Designing a nanobody against a bacterial DUF2442 domain-containing protein

The surface this nanobody covers is a patch of strands and loops, edged by a little helix, where nonpolar side chains lie among charged ones. It belongs to a bacterial DUF2442 domain-containing protein. All structures and binding outcomes here are computed rather than measured.

The target, possibly a single domain of that protein: MNPYVKAASALPDHRLLLTFENGDERIFDVTPYLERGVFVRLKNPSLFKLVKVVAGSVEWPGEIDLSYDTLYLGSQAAQHPHAA

The starting nanobody: QVQLVESGGGSVQAGGSLRLSCAASGVTSGNVPMGWFRQAPGKQREFVAAILVRIGFTYYADSVKGRFTITRDNAKNTMYLQMDSLKPEDTAVYYCNALVLLYDEPNADYWGQGTQVTVSS

The two are predicted to dock like this:
Amino acid sequence: MNPYVKAASALPDHRLLLTFENGDERIFDVTPYLERGVFVRLKNPSLFKLVKVVAGSVEWPGEIDLSYDTLYLGSQAAQHPHAA
Amino acid sequence: QVQLVESGGGSVQAGGSLRLSCAASGVTSGNVPMGWFRQAPGKQREFVAAILVRIGFTYYADSVKGRFTITRDNAKNTMYLQMDSLKPEDTAVYYCNALVLLYDEPNADYWGQGTQVTVSS
């Protein structure tokens, strides 16, 4: 079972930084979705950056959402080691 | 108050290299993601590269992949863009941006004043 999203942040070039409940941090590219129905509106950066986590998935204003399954399966793992 | 100061721009011949610097000061976390954008005359500002230091992740616009490298010196709170194999199409004003202020403080965008890069054929 794929983990739920715990936190999401908008990044440049239509990417999301996602933190999942299992501790994974992953990068999701929303670009392929920008040609689909309501997702076209996310081409507007002001709307794109309003992403928020709702019930383990992400949503934007206007009933635009992506499920935790889609986000996990379609994202890249961020590489660790940290420069911390 | 976040302040960003770019430097290192200049003129080079095609195939040459430049290294841009962006010094950040003001109220920022030590884990502030940063990025570079550029704007050529008569064109819209475009994304170039970003570095997410906390998670060790970098990414680039397709047009610069393999030629540009973004790094950060955390001790100096300074971001660098190494630009190799420069082409005339890379001619632009380059701006640094504090991306994690979007991440930590939504809707806050901070930009430097820009540094000119000119690549002649």
């Amino acid at each position: 079972m794929n983990p739920y999203v715990k936190a999401a942040s908008a990044l440049p070039d239509h990417r999301l930084l996602l933190t999942f409940e299992n501790g994974d941090e992953r990068i999701f590219d929303v670009t392929p979705y920008l040609e689909r129905g309501v997702f076209v509106r996310l081409k507007n950066p002001s709307l794109f950056k309003l992403v928020k986590v709702v019930a383990g998935s992400v949503e934007w204003p206007g009933e635009i959402d992506l499920s935790y399954d889609t986000l996990y399966l379609g994202s890249q793992a961020a590489q660790h080691p940290h420069a911390a | 108050q976040v302040q960003l100061v770019e430097s290192g721009g200049g003129s080079v011949q095609a195939g040459g290299s430049l290294r841009l610097s962006c010094a950040a000061s003001g109220v920022t976390s030590g884990n502030v993601p940063m990025g570079w954008f550029r704007q050529a005359p008569g064109k819209q500002r475009e994304f170039v590269a970003a570095i997410l230091v906390r998670i060790g992740f970098t990414y680039y616009a397709d047009s610069v992949k393999g030629r540009f490298t973004i790094t950060r010196d955390n001790a100096k709170n300074t971001m660098y863009l190494q630009m190799d194999s420069l082409k005339p199409e890379d001619t632009a004003v380059y701006y640094c941006n504090a991306l994690v202020l979007l991440y930590d403080e939504p809707n806050a965008d901070y930009w430097g004043q820009g540094t000119q890069v000119t690549v002649s054929s």

Numbering runs sequentially along each chain, without an antibody scheme. Each round changes the incumbent, the best binder so far, and is compared with it. Residues are the binder's unless identified as the target's.

Round 1. Could you tell me whether L99V with L102I improves predicted affinity?

Prediction: Yes, affinity improves, and both changes are kept. In CDR3, Val99 rests against target Pro12 as leucine did, while Ile102 gives up a faint contact with target Lys49. Asn107 gains a hydrogen bond to the backbone of target Ala10. The loop may settle better, but neither change can be credited alone.

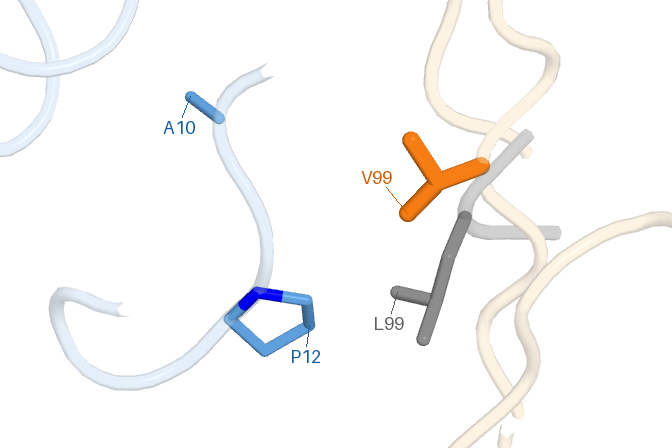
L99V beside target Ala10 and Pro12, with the old side chain gray, the new one orange and target residues blue. In every panel, a dashed line is a polar contact in that particular model; a bond that most other predictions lack is treated as absent in the text.

Round 2. Is the L52V variant worth pursuing for binding?

Prediction: Yes, it should bind better, and it becomes the incumbent. In CDR2, Leu52 lay against target Leu11, whereas the shorter valine only grazes target Leu11 and Leu17. Ile55 shifts from target Ala78 to Glu25, and backbone hydrogen bonds join Thr58 to target Gln79 and Asn107 to target Lys49. Less bulk may let the surrounding loops fit more closely.

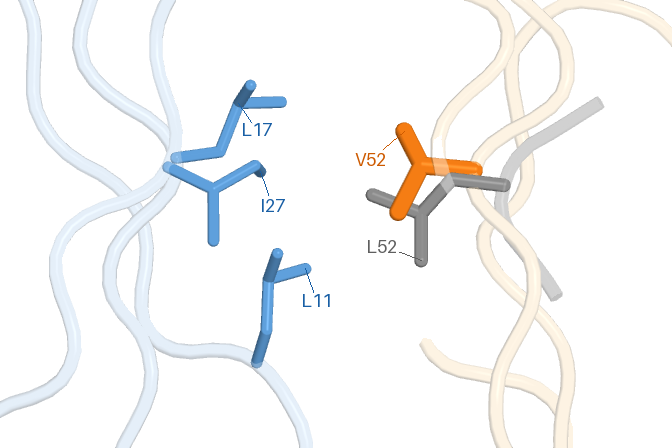
L52V with target Leu11, Leu17 and Ile27.

Round 3. Could you let me know whether V32I is likely to hurt the interaction?

Prediction: No, it probably stays about the same, so the incumbent remains. Neither side chain at this CDR1 position keeps contact with the target.

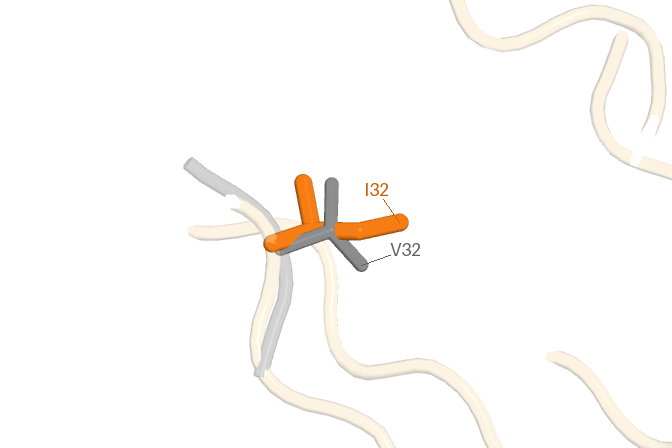
V32I, with no target residue near enough to draw.

Round 4. What is the net effect on binding of P33A, F57Y and V100K?

Prediction: A net gain in modelled binding, and all three carry forward. In CDR2, Tyr57 preserves phenylalanine's contact with target Ile27 and trades packing against target Gln76 and Gln79 for a hydrogen bond to that same Gln76, a role suited to its hydroxyl. In CDR1, Pro33 leaned on target Leu11, while Ala33 only brushes target Leu11 and Pro12. Position 100 in CDR3 has no lasting contact either way.

Val52 and Leu101 now settle against target Leu11, although Ile55 leaves target Glu25 and Ile27, and Thr58 loses its backbone bond. Tyrosine is a plausible contributor, but its effect is not isolated.

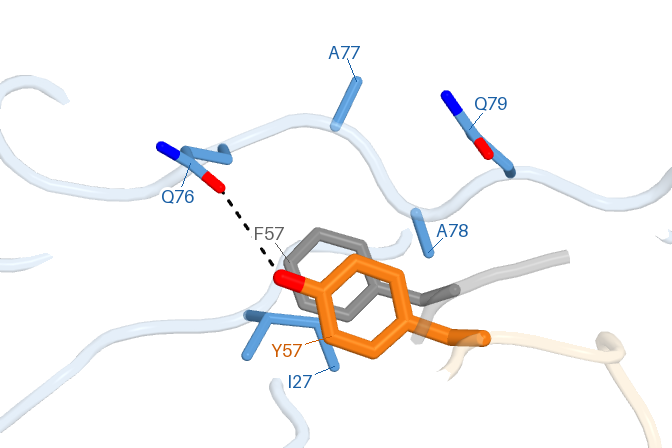
F57Y with target Ile27 and Gln76 through Gln79.

Round 5. Would G56L, L101F and N107D together be a step backward?

Prediction: Yes, computed binding worsens, and the incumbent stays. Leu56 adds a glancing contact with target His80. Phe101 keeps target Ser9 and Leu11 and reaches Leu17, while Asp107 exchanges light contacts with target Ala10 and Lys49 for a hydrogen bond to target Ser9. These contacts do not explain the loss, though giving up glycine's flexibility might contribute.

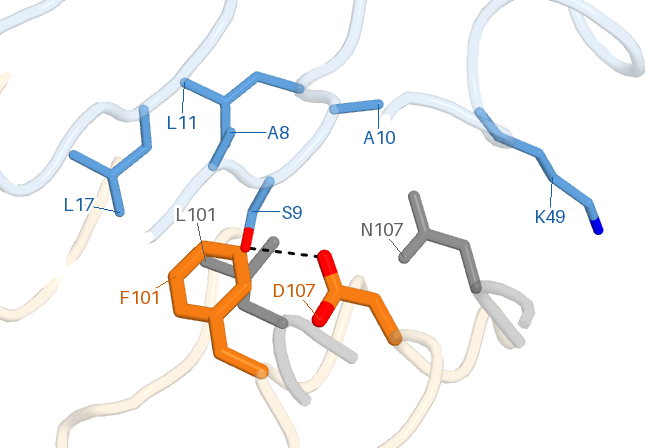
L101F and N107D with target Ser9, Ala10, Leu11, Leu17 and Lys49.

Round 6. Do I55K, Y57I and Y59R improve predicted affinity?

Prediction: No, affinity drops sharply, and the variant is set aside. In the incumbent's CDR2, Ile55 meets target His80, Tyr57 engages target Ile27 and Gln76, and Tyr59 lies against target Pro12 and Arg15 while hydrogen bonding to that proline's backbone. The variant cannot be placed reliably. Losing both rings, or putting positive charge near target Arg15, could be responsible.

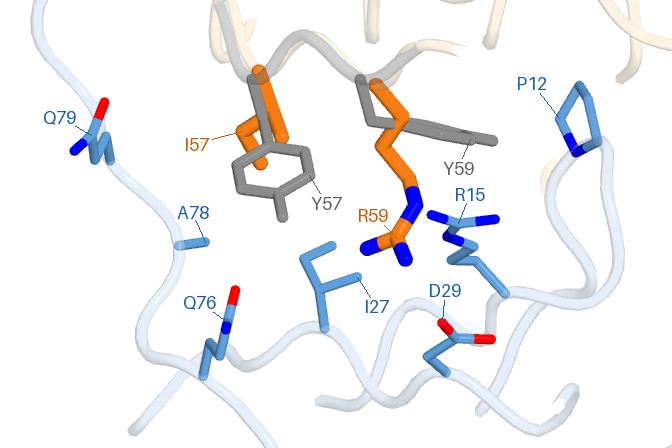
Y57I and Y59R overlaid on the earlier pose, with target Pro12, Arg15, Ile27 and Gln76.

Round 7. Is V32I worth pursuing on the present incumbent?

Prediction: Not for binding, which is essentially unchanged, so Val32 stays. Position 32 still has no steady partner. Elsewhere, Asp104 gains a hydrogen bond to the backbone of target Val53, and Leu101 leaves target Ser9.

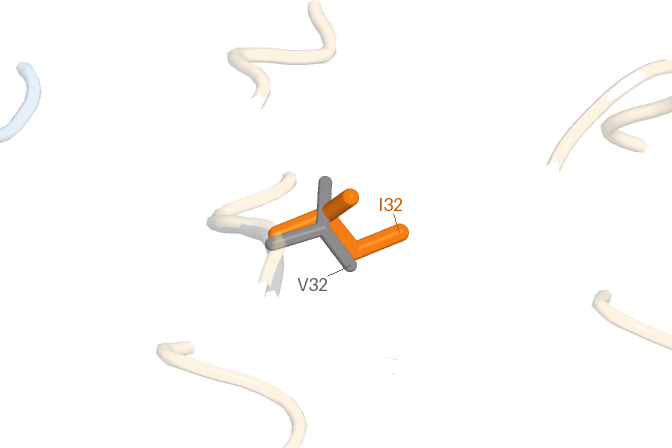
V32I, with no target residue within drawing distance.

Round 8. Is N31I likely to hurt the interaction?

Prediction: No, the interaction probably holds steady, and the incumbent stands. Neither polar asparagine nor nonpolar isoleucine engages the target from this CDR1 site. Val52 shifts from target Leu11 to Leu17, Leu101 loses its packing, and Asn107 gains a backbone bond to target Lys49, with no evident net benefit.

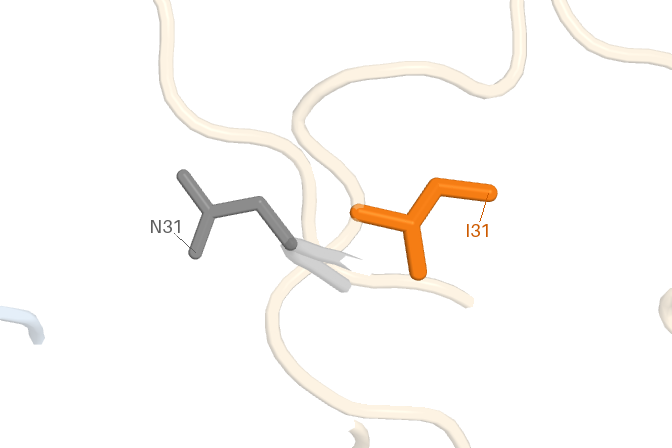
N31I, with no target residue close enough to show.

Round 9. What is the net effect of altering the incumbent with G30N, I102V and Y103V?

Prediction: A net gain in expected binding, making this the incumbent. In CDR3, Ile102 and Tyr103 had no stable contacts. Now Val102 skims target Ala8 and Ser9, and Val103 sits against target Ala7. Compact side chains may suit this strand of small residues. Position 30 in CDR1 stays out of contact, though its contribution cannot be separated.

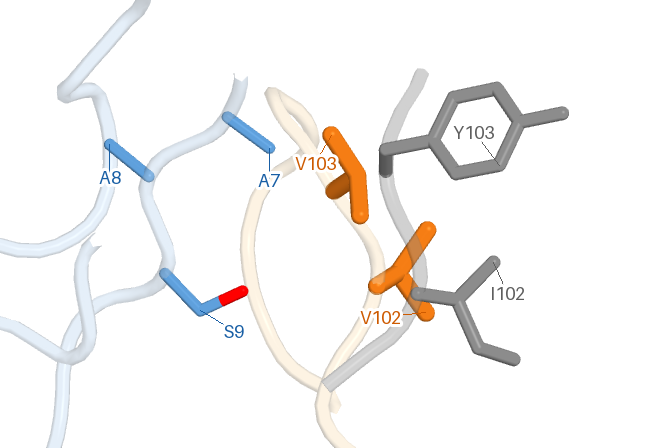
Y103V and I102V with target Ala7, Ala8 and Ser9.

Round 10. Would R54L, Y57G and L101G set this binder back?

Prediction: Yes, modelled binding worsens greatly, and none is kept. The changes remove the charge behind Arg54's salt bridge from CDR2 to target Glu25, the ring covering target Ile27, and the leucine against target Ser9 and Leu11. No dependable bound arrangement emerges, and any of these losses could matter.

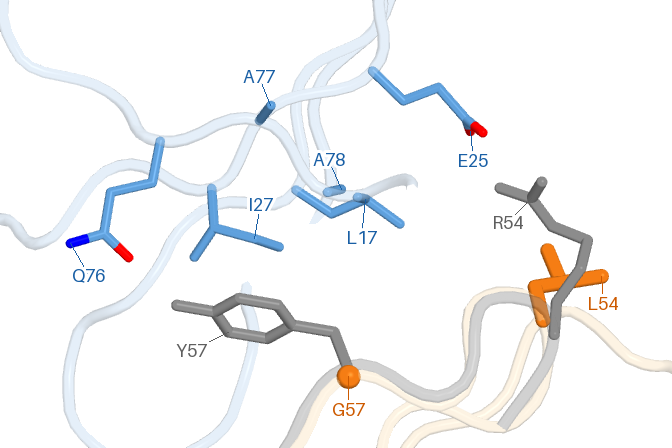
Y57G and R54L overlaid on the earlier pose, with target Glu25, Ile27 and Gln76.

Round 11. Could you tell me whether Y57G alone improves predicted affinity?

Prediction: No, affinity falls steeply, so Tyr57 stays. Glycine has no side chain to cover target Ile27 or bond with target Gln76, and the binder's placement becomes uncertain. This change suffices for a large loss, probably through missing contacts and perhaps a looser CDR2.

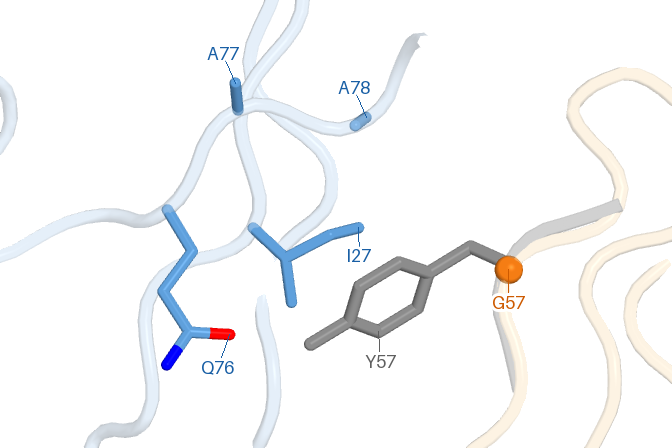
Y57G overlaid on the earlier pose, with target Ile27 and Gln76 through Ala78.

Round 12. Is a variant with Y59D, D104Y and N107W worth pursuing?

Prediction: No, it should bind far worse, and it is dropped. Asp59 forms a salt bridge with target Arg15, but loses tyrosine's hold on target Pro12 and brings negative charge near target Asp13. In CDR3, Asp104 had hydrogen bonds to the backbones of target Ala8 and Val53 and rested against target Lys52 and Val53; Tyr104 keeps none of this. Trp107 swaps the bond to target Ala10 for packing against target Lys49. The new contacts apparently cannot make up the cost.

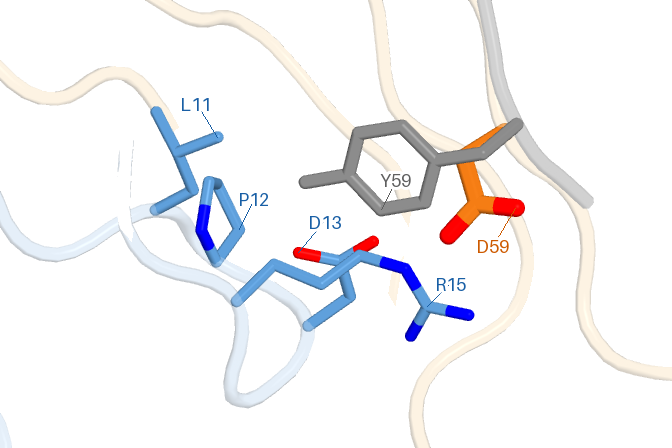
Y59D with target Leu11, Pro12, Asp13 and Arg15.

Round 13. Are A33T, L101V and D104N likely to hurt the interaction?

Prediction: Yes, they likely hurt it, and the incumbent remains. Thr33 keeps target Pro12 and adds Leu11, but Val101 loses target Leu11 and scarcely reaches Ser9. Asn104 loses aspartate's contacts despite its similar shape, hinting that negative charge near target Lys52 matters, although the shorter side chain at 101 could also be responsible.

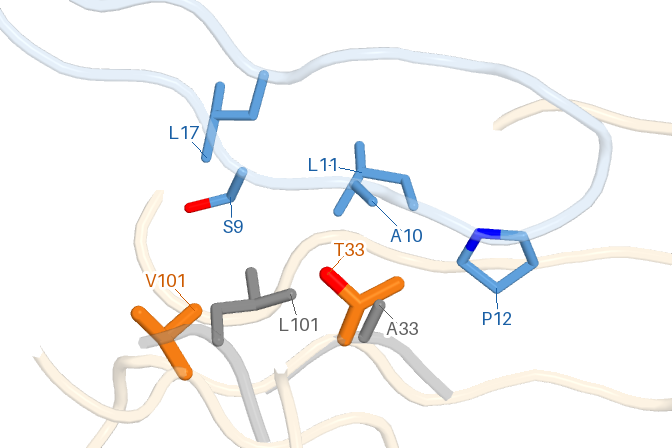
L101V and A33T with target Ser9 through Pro12 and Leu17.

Round 14. What net effect do A50L, R54Y and Y59G have on binding?

Prediction: A large net loss, so these CDR2 changes are discarded. Ala50 and Tyr59 previously met target Pro12, and Arg54 paired with target Glu25. The variant's contacts are too uncertain to read, but crowding at 50, lost charge at 54 and the missing ring at 59 are all plausible causes.

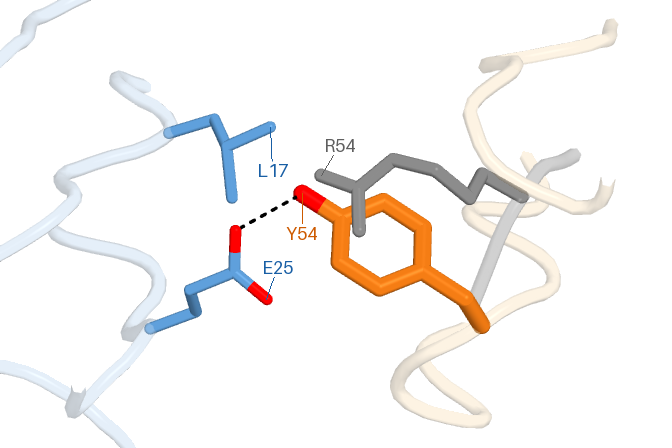
R54Y with target Leu17 and Glu25.

Round 15. Would I55T with D104S be a step backward?

Prediction: Yes, computed binding worsens severely, and neither is kept. Ile55 had rested on target Ala78, and Asp104 had linked target Ala8, Lys52 and Val53. No trustworthy pose results. Threonine offers less nonpolar surface and serine lacks the charge, so either could contribute.

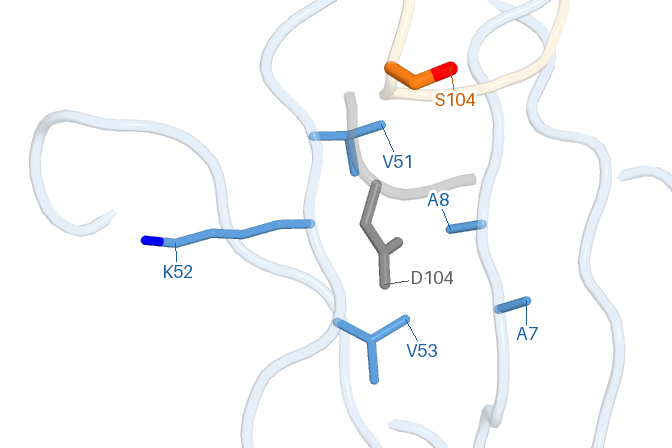
D104S overlaid on the earlier pose, with target Ala8, Lys52 and Val53.

Round 16. Do Y57E, Y59M and N107Q improve predicted affinity?

Prediction: No, affinity drops a long way, and the incumbent holds. Glu57 touches target Ile27, Ala78 and Gln79, with its hydrogen bond moving from target Gln76 to the Gln79 backbone. Met59 meets target Leu11 and Arg15 but abandons Pro12. Gln107 retains the bond to target Ala10, and Asp109 gains a salt bridge with target Lys49. Flexible side chains may be poor substitutes for the tyrosine rings even when contacts persist.

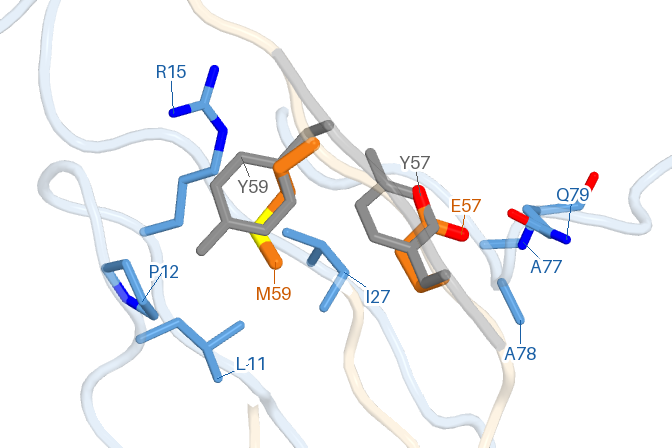
Y57E and Y59M with target Leu11, Pro12, Arg15, Ile27 and Gln79.

The best design overall comes from round 9 and is predicted to bind far better than the start, with a confidently modelled interface. Relative to the start, it carries G30N, P33A, L52V, F57Y, L99V, V100K, L102V and Y103V.

Its sequence: QVQLVESGGGSVQAGGSLRLSCAASGVTSNNVAMGWFRQAPGKQREFVAAIVVRIGYTYYADSVKGRFTITRDNAKNTMYLQMDSLKPEDTAVYYCNAVKLVVDEPNADYWGQGTQVTVSS

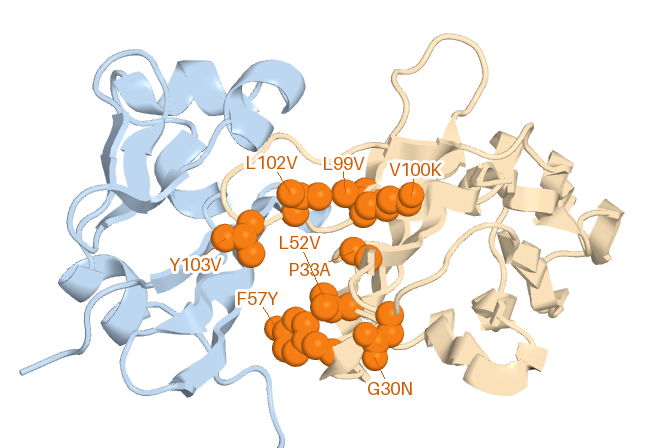
The whole final complex, with the target pale blue, the binder pale orange and side chains that differ from the start as orange spheres.

The predictions favor a binder that surrounds target Pro12 with aromatic Phe37, Phe47 and Tyr59 and small Ala33 and Ala50. In CDR2 they favor valine over leucine at 52 beside target Leu11, and tyrosine at 57 against target Ile27 and Gln76; single changes support the importance of both positions. Combined changes suggest keeping positive Arg54 opposite target Glu25, nonpolar Ile55 by target Ala78, and Tyr59's hydrogen bond to the target backbone.

In CDR3, also on combined evidence, they favor leucine at 101, compact valines at 102 and 103, and Asp104 and Asn107 for bonding to the target backbone, while unvaried Pro106 covers target Leu50. Isoleucine at 31 or 32 offers no predicted gain. The predictions argue against stripping the rings from 57 and 59, placing negative charge beside target Asp13, or replacing Asp104, even when new contacts appear elsewhere.